Mutating a minibinder against a SnoaL-like domain-containing protein

The binder covered a surface of the SnoaL-like domain-containing protein that ran from a strand bearing leucines, past a helix bearing arginines, to neighbouring strands and loops presenting prolines and a glutamate. All structures and changes in binding described here came from computational prediction, and none was measured at the bench.

Target sequence: MHDTDIKRPVREQLDAYNARDIERFMSWWADDCQYYAFPSTLLADGAAQIRERHVERFKEPGLHGRLIKRMVVGNMVVDQEVVTRRFPEGPGEVDVIAIYEVEADKIARAWFKQGTPRIG

Starting binder, a helical chain of 89 residues: SLEEQQKRLAKRLFREAERKMTPEQRKEFEGLREEFKKLAKSGKPDKDALWEVMGKIAKIVRKTRSEELMALIFEVMFGPGIAHYLIND

Modelled complex:
Amino acid sequence: MHDTDIKRPVREQLDAYNARDIERFMSWWADDCQYYAFPSTLLADGAAQIRERHVERFKEPGLHGRLIKRMVVGNMVVDQEVVTRRFPEGPGEVDVIAIYEVEADKIARAWFKQGTPRIG
Amino acid sequence: SLEEQQKRLAKRLFREAERKMTPEQRKEFEGLREEFKKLAKSGKPDKDALWEVMGKIAKIVRKTRSEELMALIFEVMFGPGIAHYLIND
């Protein structure tokens, strides 16, 4: 049975992120995935670098990504989120647009745009 | 390489932000940069102190409306581009 749910890799990786489950989180990313700060700043190239990045992030107390709205166009998923994490100025939260390109039931590329953090 | 790309990007973004700083902000930034360098080069770097200095740097950068640099700082604060620029350039 073919059931193409473009949202599934994105939904599942967010659930794993919030559970701080690095193995489940990484299972939804393609081996050669690319991770950007929007629009074009490459932050991680390949699953190994994405893993390294998130192992450290998953150590943060209070880490949480709250989904506000999810949109799908073709193989692209766009999430509006509020993310709680540690910022250089201290712990806080920030509005995020997360854009994912999904291929073969995995995330192949992602772009993130952050608003101004609210510290405290 | 990704490391060299990040070094060039950080250098460009900081220079753009510095051009927008007031003389007082620039003086404060240079002092924080010297503090960062001393902390980073010590034989036993104090990570909490490094975080505190970066927070002060980020506050100045935010005032310059340098959004791309702020995103880079948030995402790769102690990575090869940001730390390299603060220590060497």
């Amino acid at each position: 049975m073919h059931d193409t749910d473009i949202k599934r890799p994105v939904r599942e990786q967010l659930d794993a992120y919030n559970a701080r489950d690095i193995e489940r989180f990484m299972s939804w990313w393609a081996d050669d995935c690319q991770y950007y700060a929007f629009p074009s700043t490459l932050l991680a190239d390949g699953a190994a670098q994405i893993r390294e990045r998130h192992v450290e992030r998953f150590k943060e107390p209070g880490l949480h990504g709250r989904l506000i709205k999810r949109m799908v166009v073709g193989n692209m998923v766009v999430d509006q989120e509020v993310v709680t994490r540690r910022f250089p100025e201290g712990p806080g939260e920030v509005d995020v647009i997360a854009i994912y390109e999904v291929e073969a039931d995995k995330i192949a590329r992602a772009w993130f745009k952050q608003g101004t953090p609210r510290i405290g | 390489s990704l490391e060299e790309q990040q070094k060039r990007l950080a250098k460009r973004l900081f220079r753009e932000a510095e051009r927008k700083m007031t003389p007082e902000q620039r003086k404060e930034f240079e002092g924080l940069r010297e503090e960062f360098k001393k902390l980073a080069k010590s034989g036993k770097p104090d990570k909490d102190a490094l975080w505190e200095v970066m927070g002060k740097i980020a506050k100045i950068v935010r005032k310059t409306r340098s959004e791309e640099l702020m995103a880079l700082i948030f995402e790769v604060m102690f990575g090869p581009g940001i730390a390299h620029y603060l220590i060497n350039d």

In the starting model, Leu2 and Leu9 of the binder's first helix rested on target Leu42 and Thr41, respectively. Its third helix lay along the target loop holding Pro88 and Glu89, while its fourth reached both that loop and target Arg53 and Arg57. Each mutant was made from, and compared with, the best design so far, called the incumbent.

The first mutant, p.Arg62Asn, replaced a third-helix arginine that formed a salt bridge with target Glu89 and leaned on target Pro117. Computed binding went down, and the starting design remained the incumbent. The mutant could not be placed reliably on the target, so its contacts were unknown. A short, neutral asparagine probably could not supply the reach or charge of arginine.

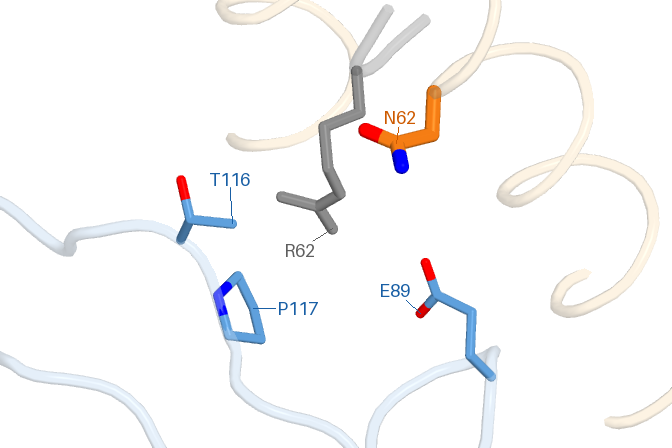
Close-up of p.Arg62Asn, with the old side chain gray, the new one orange, and target Glu89, Thr116 and Pro117 blue. The close-ups each come from a single predicted structure, whose polar contacts are dashed; some don't hold up in repeat predictions, and the text doesn't count them.

Next came p.Trp51Arg + p.Glu67Asp + p.Glu75Phe. Binder Trp51, in the third helix, lay against target Arg86 and Pro88. In the fourth helix, Glu67 grazed target Lys113, while Glu75 touched target Leu43, formed salt bridges with Arg53 and Arg57, and made a backbone hydrogen bond with Arg53 and a hydrogen bond to Gln114. The combination was predicted to diminish binding and was dropped. No trustworthy pose emerged. Bulky phenylalanine may have fitted poorly beside the target's arginines, but no single mutation could be blamed.

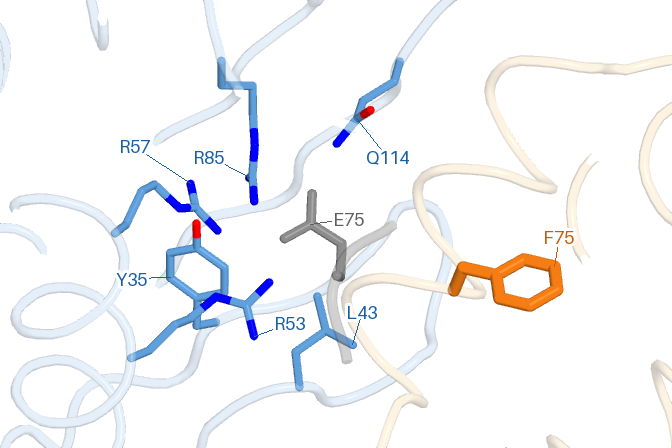
The p.Glu75Phe mutation, laid onto the earlier design's pose, with target Tyr35, Leu43, Arg53, Arg57, Arg85 and Gln114.

In p.Phe74His, the residue replaced was a fourth-helix phenylalanine nestled against target Phe87, Pro88 and Pro117. Computed binding went up sharply, making this mutant the incumbent. Histidine kept those neighbours and added a backbone hydrogen bond with target Arg85, along with packing and a hydrogen bond to target Glu89. Elsewhere, binder Leu2 reached target Leu43, while binder Lys59, Glu68 and Glu75 lost interactions with target Glu89, Thr41 and Arg57, respectively. The gain despite those losses suggested that this site offered polar partners that a phenyl ring could not use.

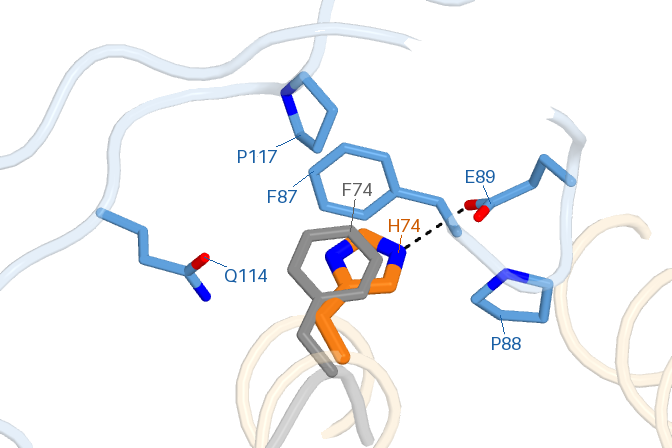
The p.Phe74His mutation among target Phe87, Pro88, Glu89, Gln114 and Pro117.

The same position changed again in p.His74Asp, removing the histidine that contacted target Arg85, Phe87, Pro88, Glu89 and Pro117. This was predicted to boost binding, and aspartate was carried forward. It retained the backbone hydrogen bond with target Arg85 and contact with Phe87, and now touched and hydrogen-bonded to target Gln114. Binder Glu75 regained its salt bridge with target Arg57, and binder Lys59 and Arg62 settled against target Glu89, although binder Leu2 left target Leu43 and binder Trp51 left target Phe87. The new bonding plausibly outweighed the cost of placing a negative charge near target Glu89.

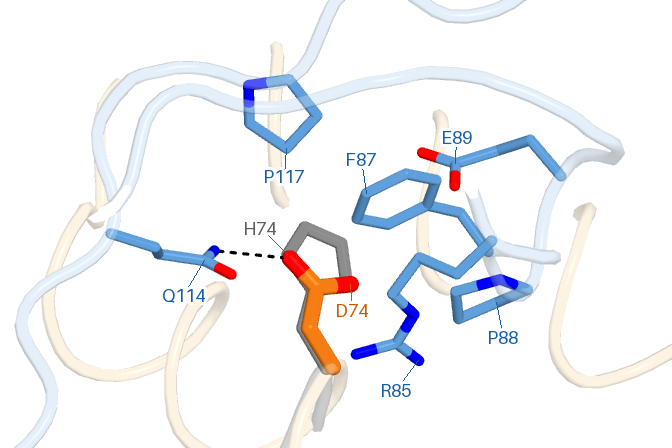
The p.His74Asp mutation with target Arg85, Phe87, Pro88, Glu89, Gln114 and Pro117.

At the binder's C-terminus, p.Asp89Asn neutralized a loop side chain that had no lasting contact with the target. Computed binding went down steeply, and the incumbent stayed. The prediction gave no dependable placement for the mutant, and the contacts did not explain the loss.

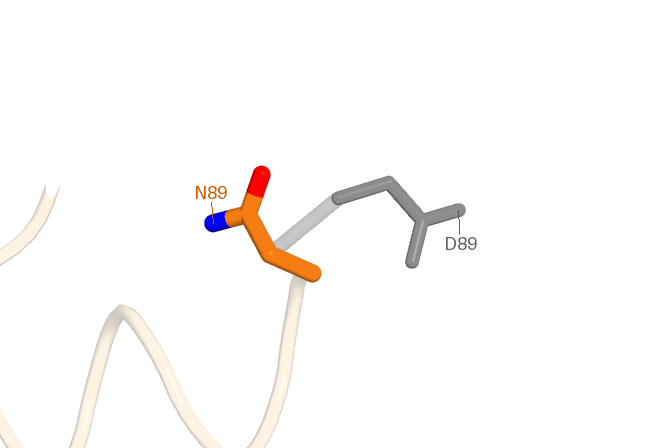
The p.Asp89Asn mutation, with no target residue near enough to draw.

At the other end of the chain, p.Leu2His altered the first-helix leucine resting on target Leu42. The mutation was predicted to diminish binding and was not kept. Histidine touched target Leu42 and Leu43 and hydrogen-bonded to their backbone, while binder Asp74 lost its packing against target Gln114. A polar group must shed water to enter an interface, and beside these leucines the new bonds may not have repaid that cost.

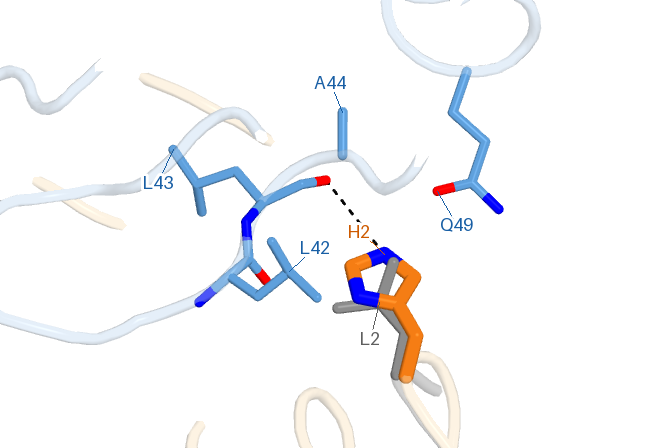
The p.Leu2His mutation beside target Leu42, Leu43, Ala44 and Gln49.

The mutant p.Leu2Phe + p.Trp51Arg + p.Glu75Met changed the leucine on target Leu42, the tryptophan on target Arg86, and the glutamate that touched target Leu43 and paired with Arg53 and Arg57. Computed binding stayed about level, so the incumbent held. Phenylalanine spread across target Leu42, Leu43, Ala44 and Gln49. The new arginine lay against target Arg86, bringing like charges together. Methionine gave up the salt bridges but kept target Leu43 and the backbone hydrogen bond with Arg53, and reached target Phe112. Added nonpolar contact may have offset poorer electrostatics, though the individual effects could not be separated.

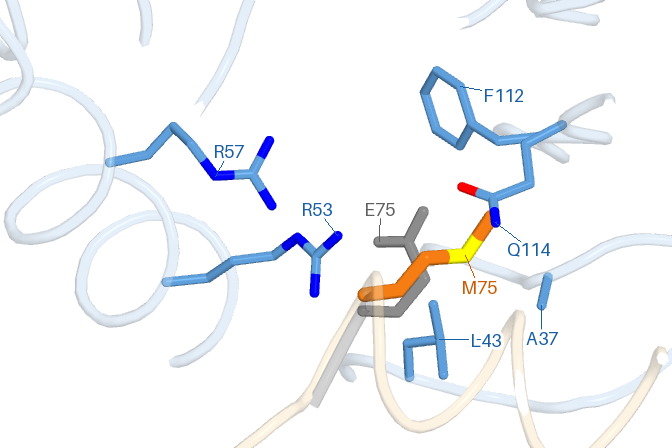
The p.Glu75Met mutation with target Ala37, Leu43, Arg53, Arg57, Phe112 and Gln114.

With p.Asp74Glu, a methylene group was added to the binder aspartate that touched target Phe87 and bonded with Arg85 and Gln114. Computed binding went down, and aspartate was retained. Glutamate kept the Arg85 and Phe87 interactions and touched target Pro117, but lost the hydrogen bond to target Gln114, which bonded to binder Glu75 instead. Binder Leu2 also reached target Ala44, and binder Lys47 paired with target Glu56. Since the charge was unchanged, the shorter side chain probably positioned its carboxylate better.

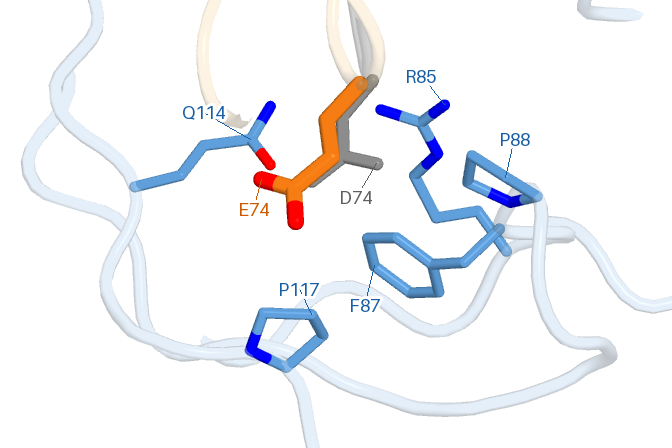
The p.Asp74Glu mutation among target Arg85, Phe87, Pro88, Gln114 and Pro117.

Three binder loop residues changed in p.Ser66Asn + p.Met77Thr + p.Asp89Asn. Of these, only Met77 had a persistent target contact, with Pro88. Together the mutations were predicted to boost binding, and all three passed into the new incumbent. Threonine only brushed target Pro88, and neither asparagine engaged the target, so the contacts offered no clear explanation. Because p.Asp89Asn alone had greatly diminished predicted binding, its effect appeared to depend on the accompanying mutations, and none of the three could be credited individually.

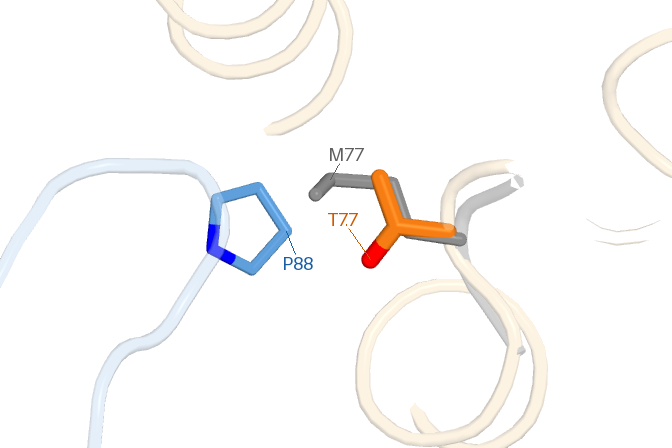
The p.Met77Thr mutation next to target Pro88.

In the third helix, p.Val61Leu enlarged a residue with no regular partner on the target. Predicted binding was essentially unchanged, and valine stayed. Leucine also remained clear of the target, suggesting that the extra carbon was tolerated but added nothing to the interface.

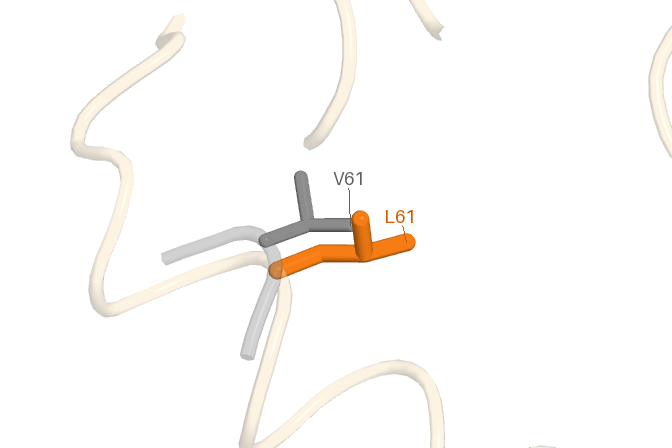
The p.Val61Leu mutation, with no target residue within drawing range.

The mutation p.Gln6Thr replaced a first-helix glutamine that lightly touched target Leu42 and Leu43. It was predicted to diminish binding severely and was discarded. Threonine made no sustained target contact, the binder shifted its pose, and binder Glu75 lost its backbone hydrogen bond with target Arg53. Threonine branches close to the backbone and suits helices less well than glutamine, so it may have disturbed how this helix was seated.

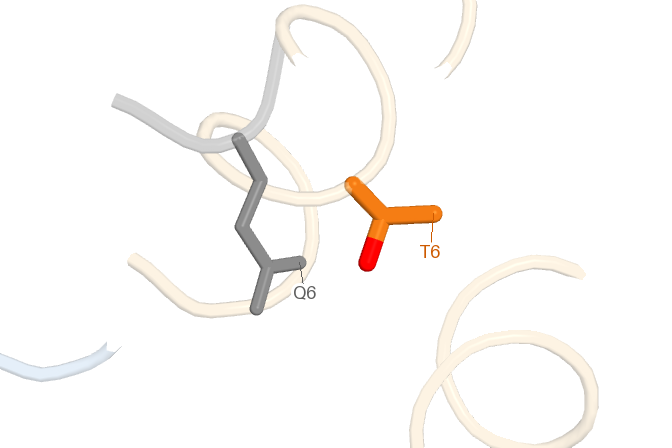
The p.Gln6Thr mutation, with the old binder laid onto the new pose and no target residue close enough to draw.

A charge reversal, p.Lys47Glu, fell on a third-helix residue that had no stable target contact in the incumbent. Computed binding hardly moved, and the mutation was left behind. Glutamate found no partner either, so charge at this position seemed to matter little.

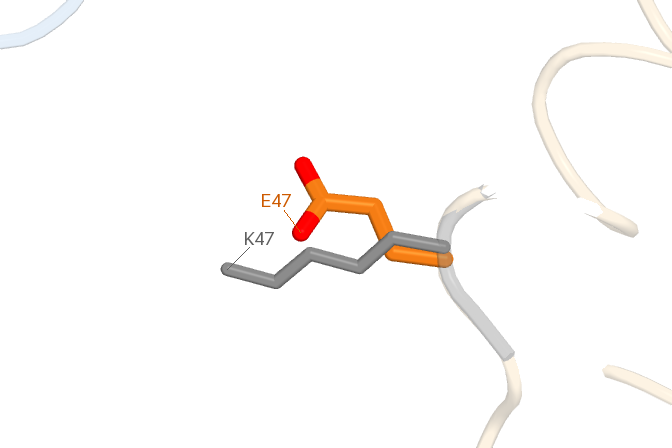
The p.Lys47Glu mutation, with no target residue close enough to show.

In the fourth helix, p.Leu72Lys replaced a leucine that skimmed target Thr41 and Leu43. Computed binding went down by a wide margin, leaving the incumbent in place. Lysine kept only a faint contact with target Thr41. So small a contact change hardly explained the result; one possibility was that the charge disrupted nonpolar packing within the binder or at the edge of the interface.

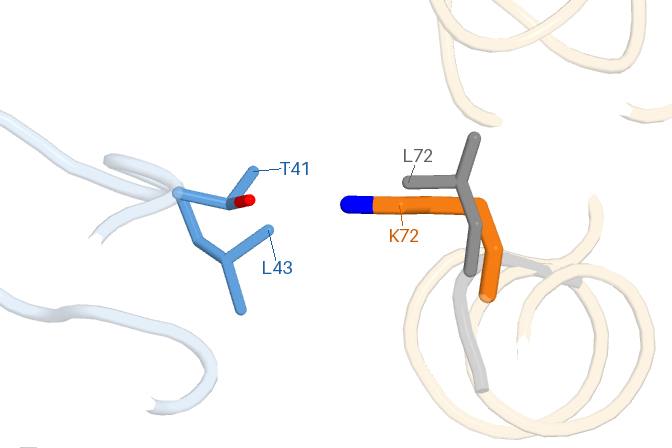
The p.Leu72Lys mutation near target Thr41 and Leu43.

The mutant p.Lys59Tyr exchanged a third-helix lysine that lay against target Glu89. Predicted binding diminished, and lysine was kept. Tyrosine scarcely reached that glutamate. A flexible, positive side chain probably suited the acidic neighbour better than a neutral ring did, even without a modelled salt bridge.

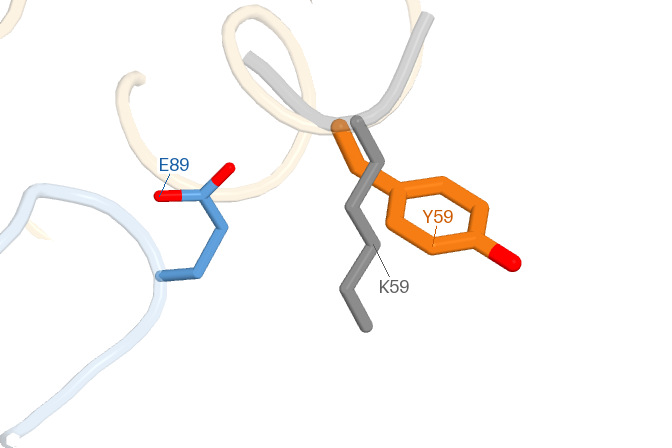
The p.Lys59Tyr mutation beside target Glu89.

In the binder's fifth helix, p.Tyr85Phe removed the hydroxyl from a tyrosine with no consistent target contact. Computed binding held roughly steady, and the incumbent stood. Phenylalanine likewise stayed off the target, so the hydroxyl appeared to contribute little.

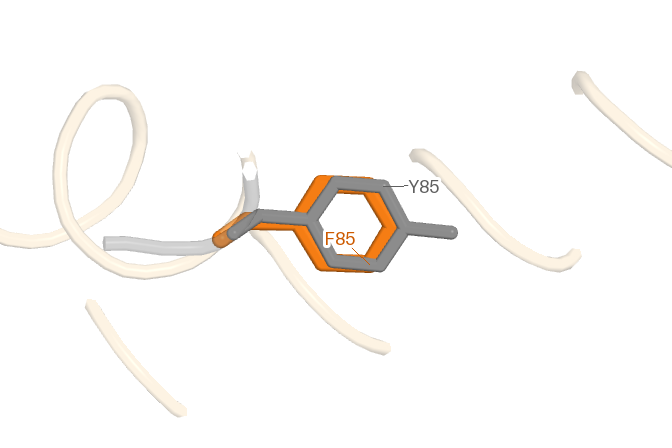
The p.Tyr85Phe mutation, with no target residue near enough to appear.

The mutation p.Met54Phe put an aromatic ring in place of a third-helix methionine that just grazed target Pro88. Computed binding went down sharply, and methionine stayed. Phenylalanine pressed more fully on target Pro88, binder Glu67 gained a salt bridge with target Lys113, and binder Asp74 no longer sat close to target Glu89. These seemingly helpful changes did not account for the loss, though the rigid ring may have strained the surrounding packing.

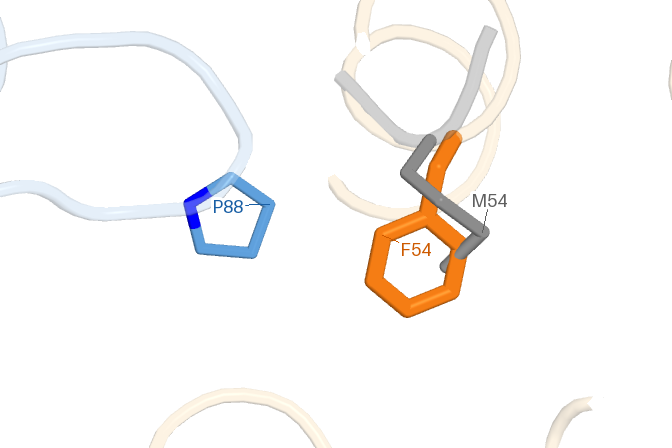
The p.Met54Phe mutation next to target Pro88.

The best design overall carried p.Ser66Asn + p.Phe74Asp + p.Met77Thr + p.Asp89Asn relative to the start. Its computed binding was far above that of the starting design, and its interface was predicted with confidence.

Final sequence: SLEEQQKRLAKRLFREAERKMTPEQRKEFEGLREEFKKLAKSGKPDKDALWEVMGKIAKIVRKTRNEELMALIDEVTFGPGIAHYLINN

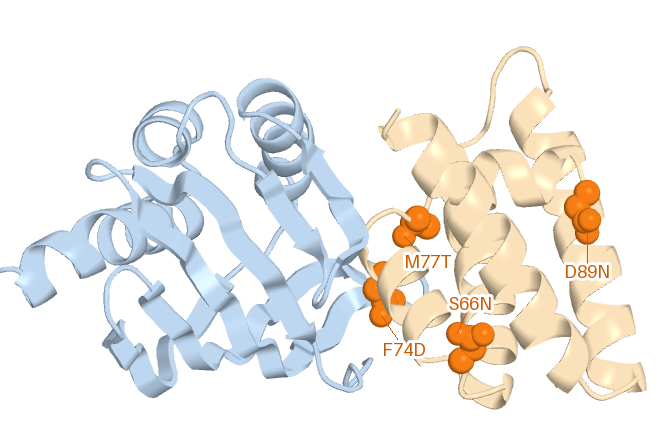
The whole final complex, with the target pale blue, the binder pale orange, and side chains that differ from the start as orange spheres.

Taken together, the predictions favored a compact polar residue at binder position 74. Aspartate did best of those tried, touching target Phe87 and hydrogen-bonding with target Gln114 and, through backbone, Arg85. Beside it, binder Glu75 paired with target Arg53 and Arg57, although methionine was tolerated there in one combination. Target Glu89 favored long, positive side chains at binder positions 59 and 62. Nonpolar contacts completed the interface, with binder Trp51 and Ala58 around target Pro88, and binder Leu2 and Leu9 on target Leu42 and Thr41.

The predictions disfavored lengthening binder Asp74 to glutamate, putting histidine at position 2, or giving positions 59 and 62 the neutral residues tried. They also favored preserving binder Gln6, Met54 and Leu72. These touched the target only lightly, yet a branched side chain, an aromatic ring and a positive charge, respectively, each greatly diminished computed binding.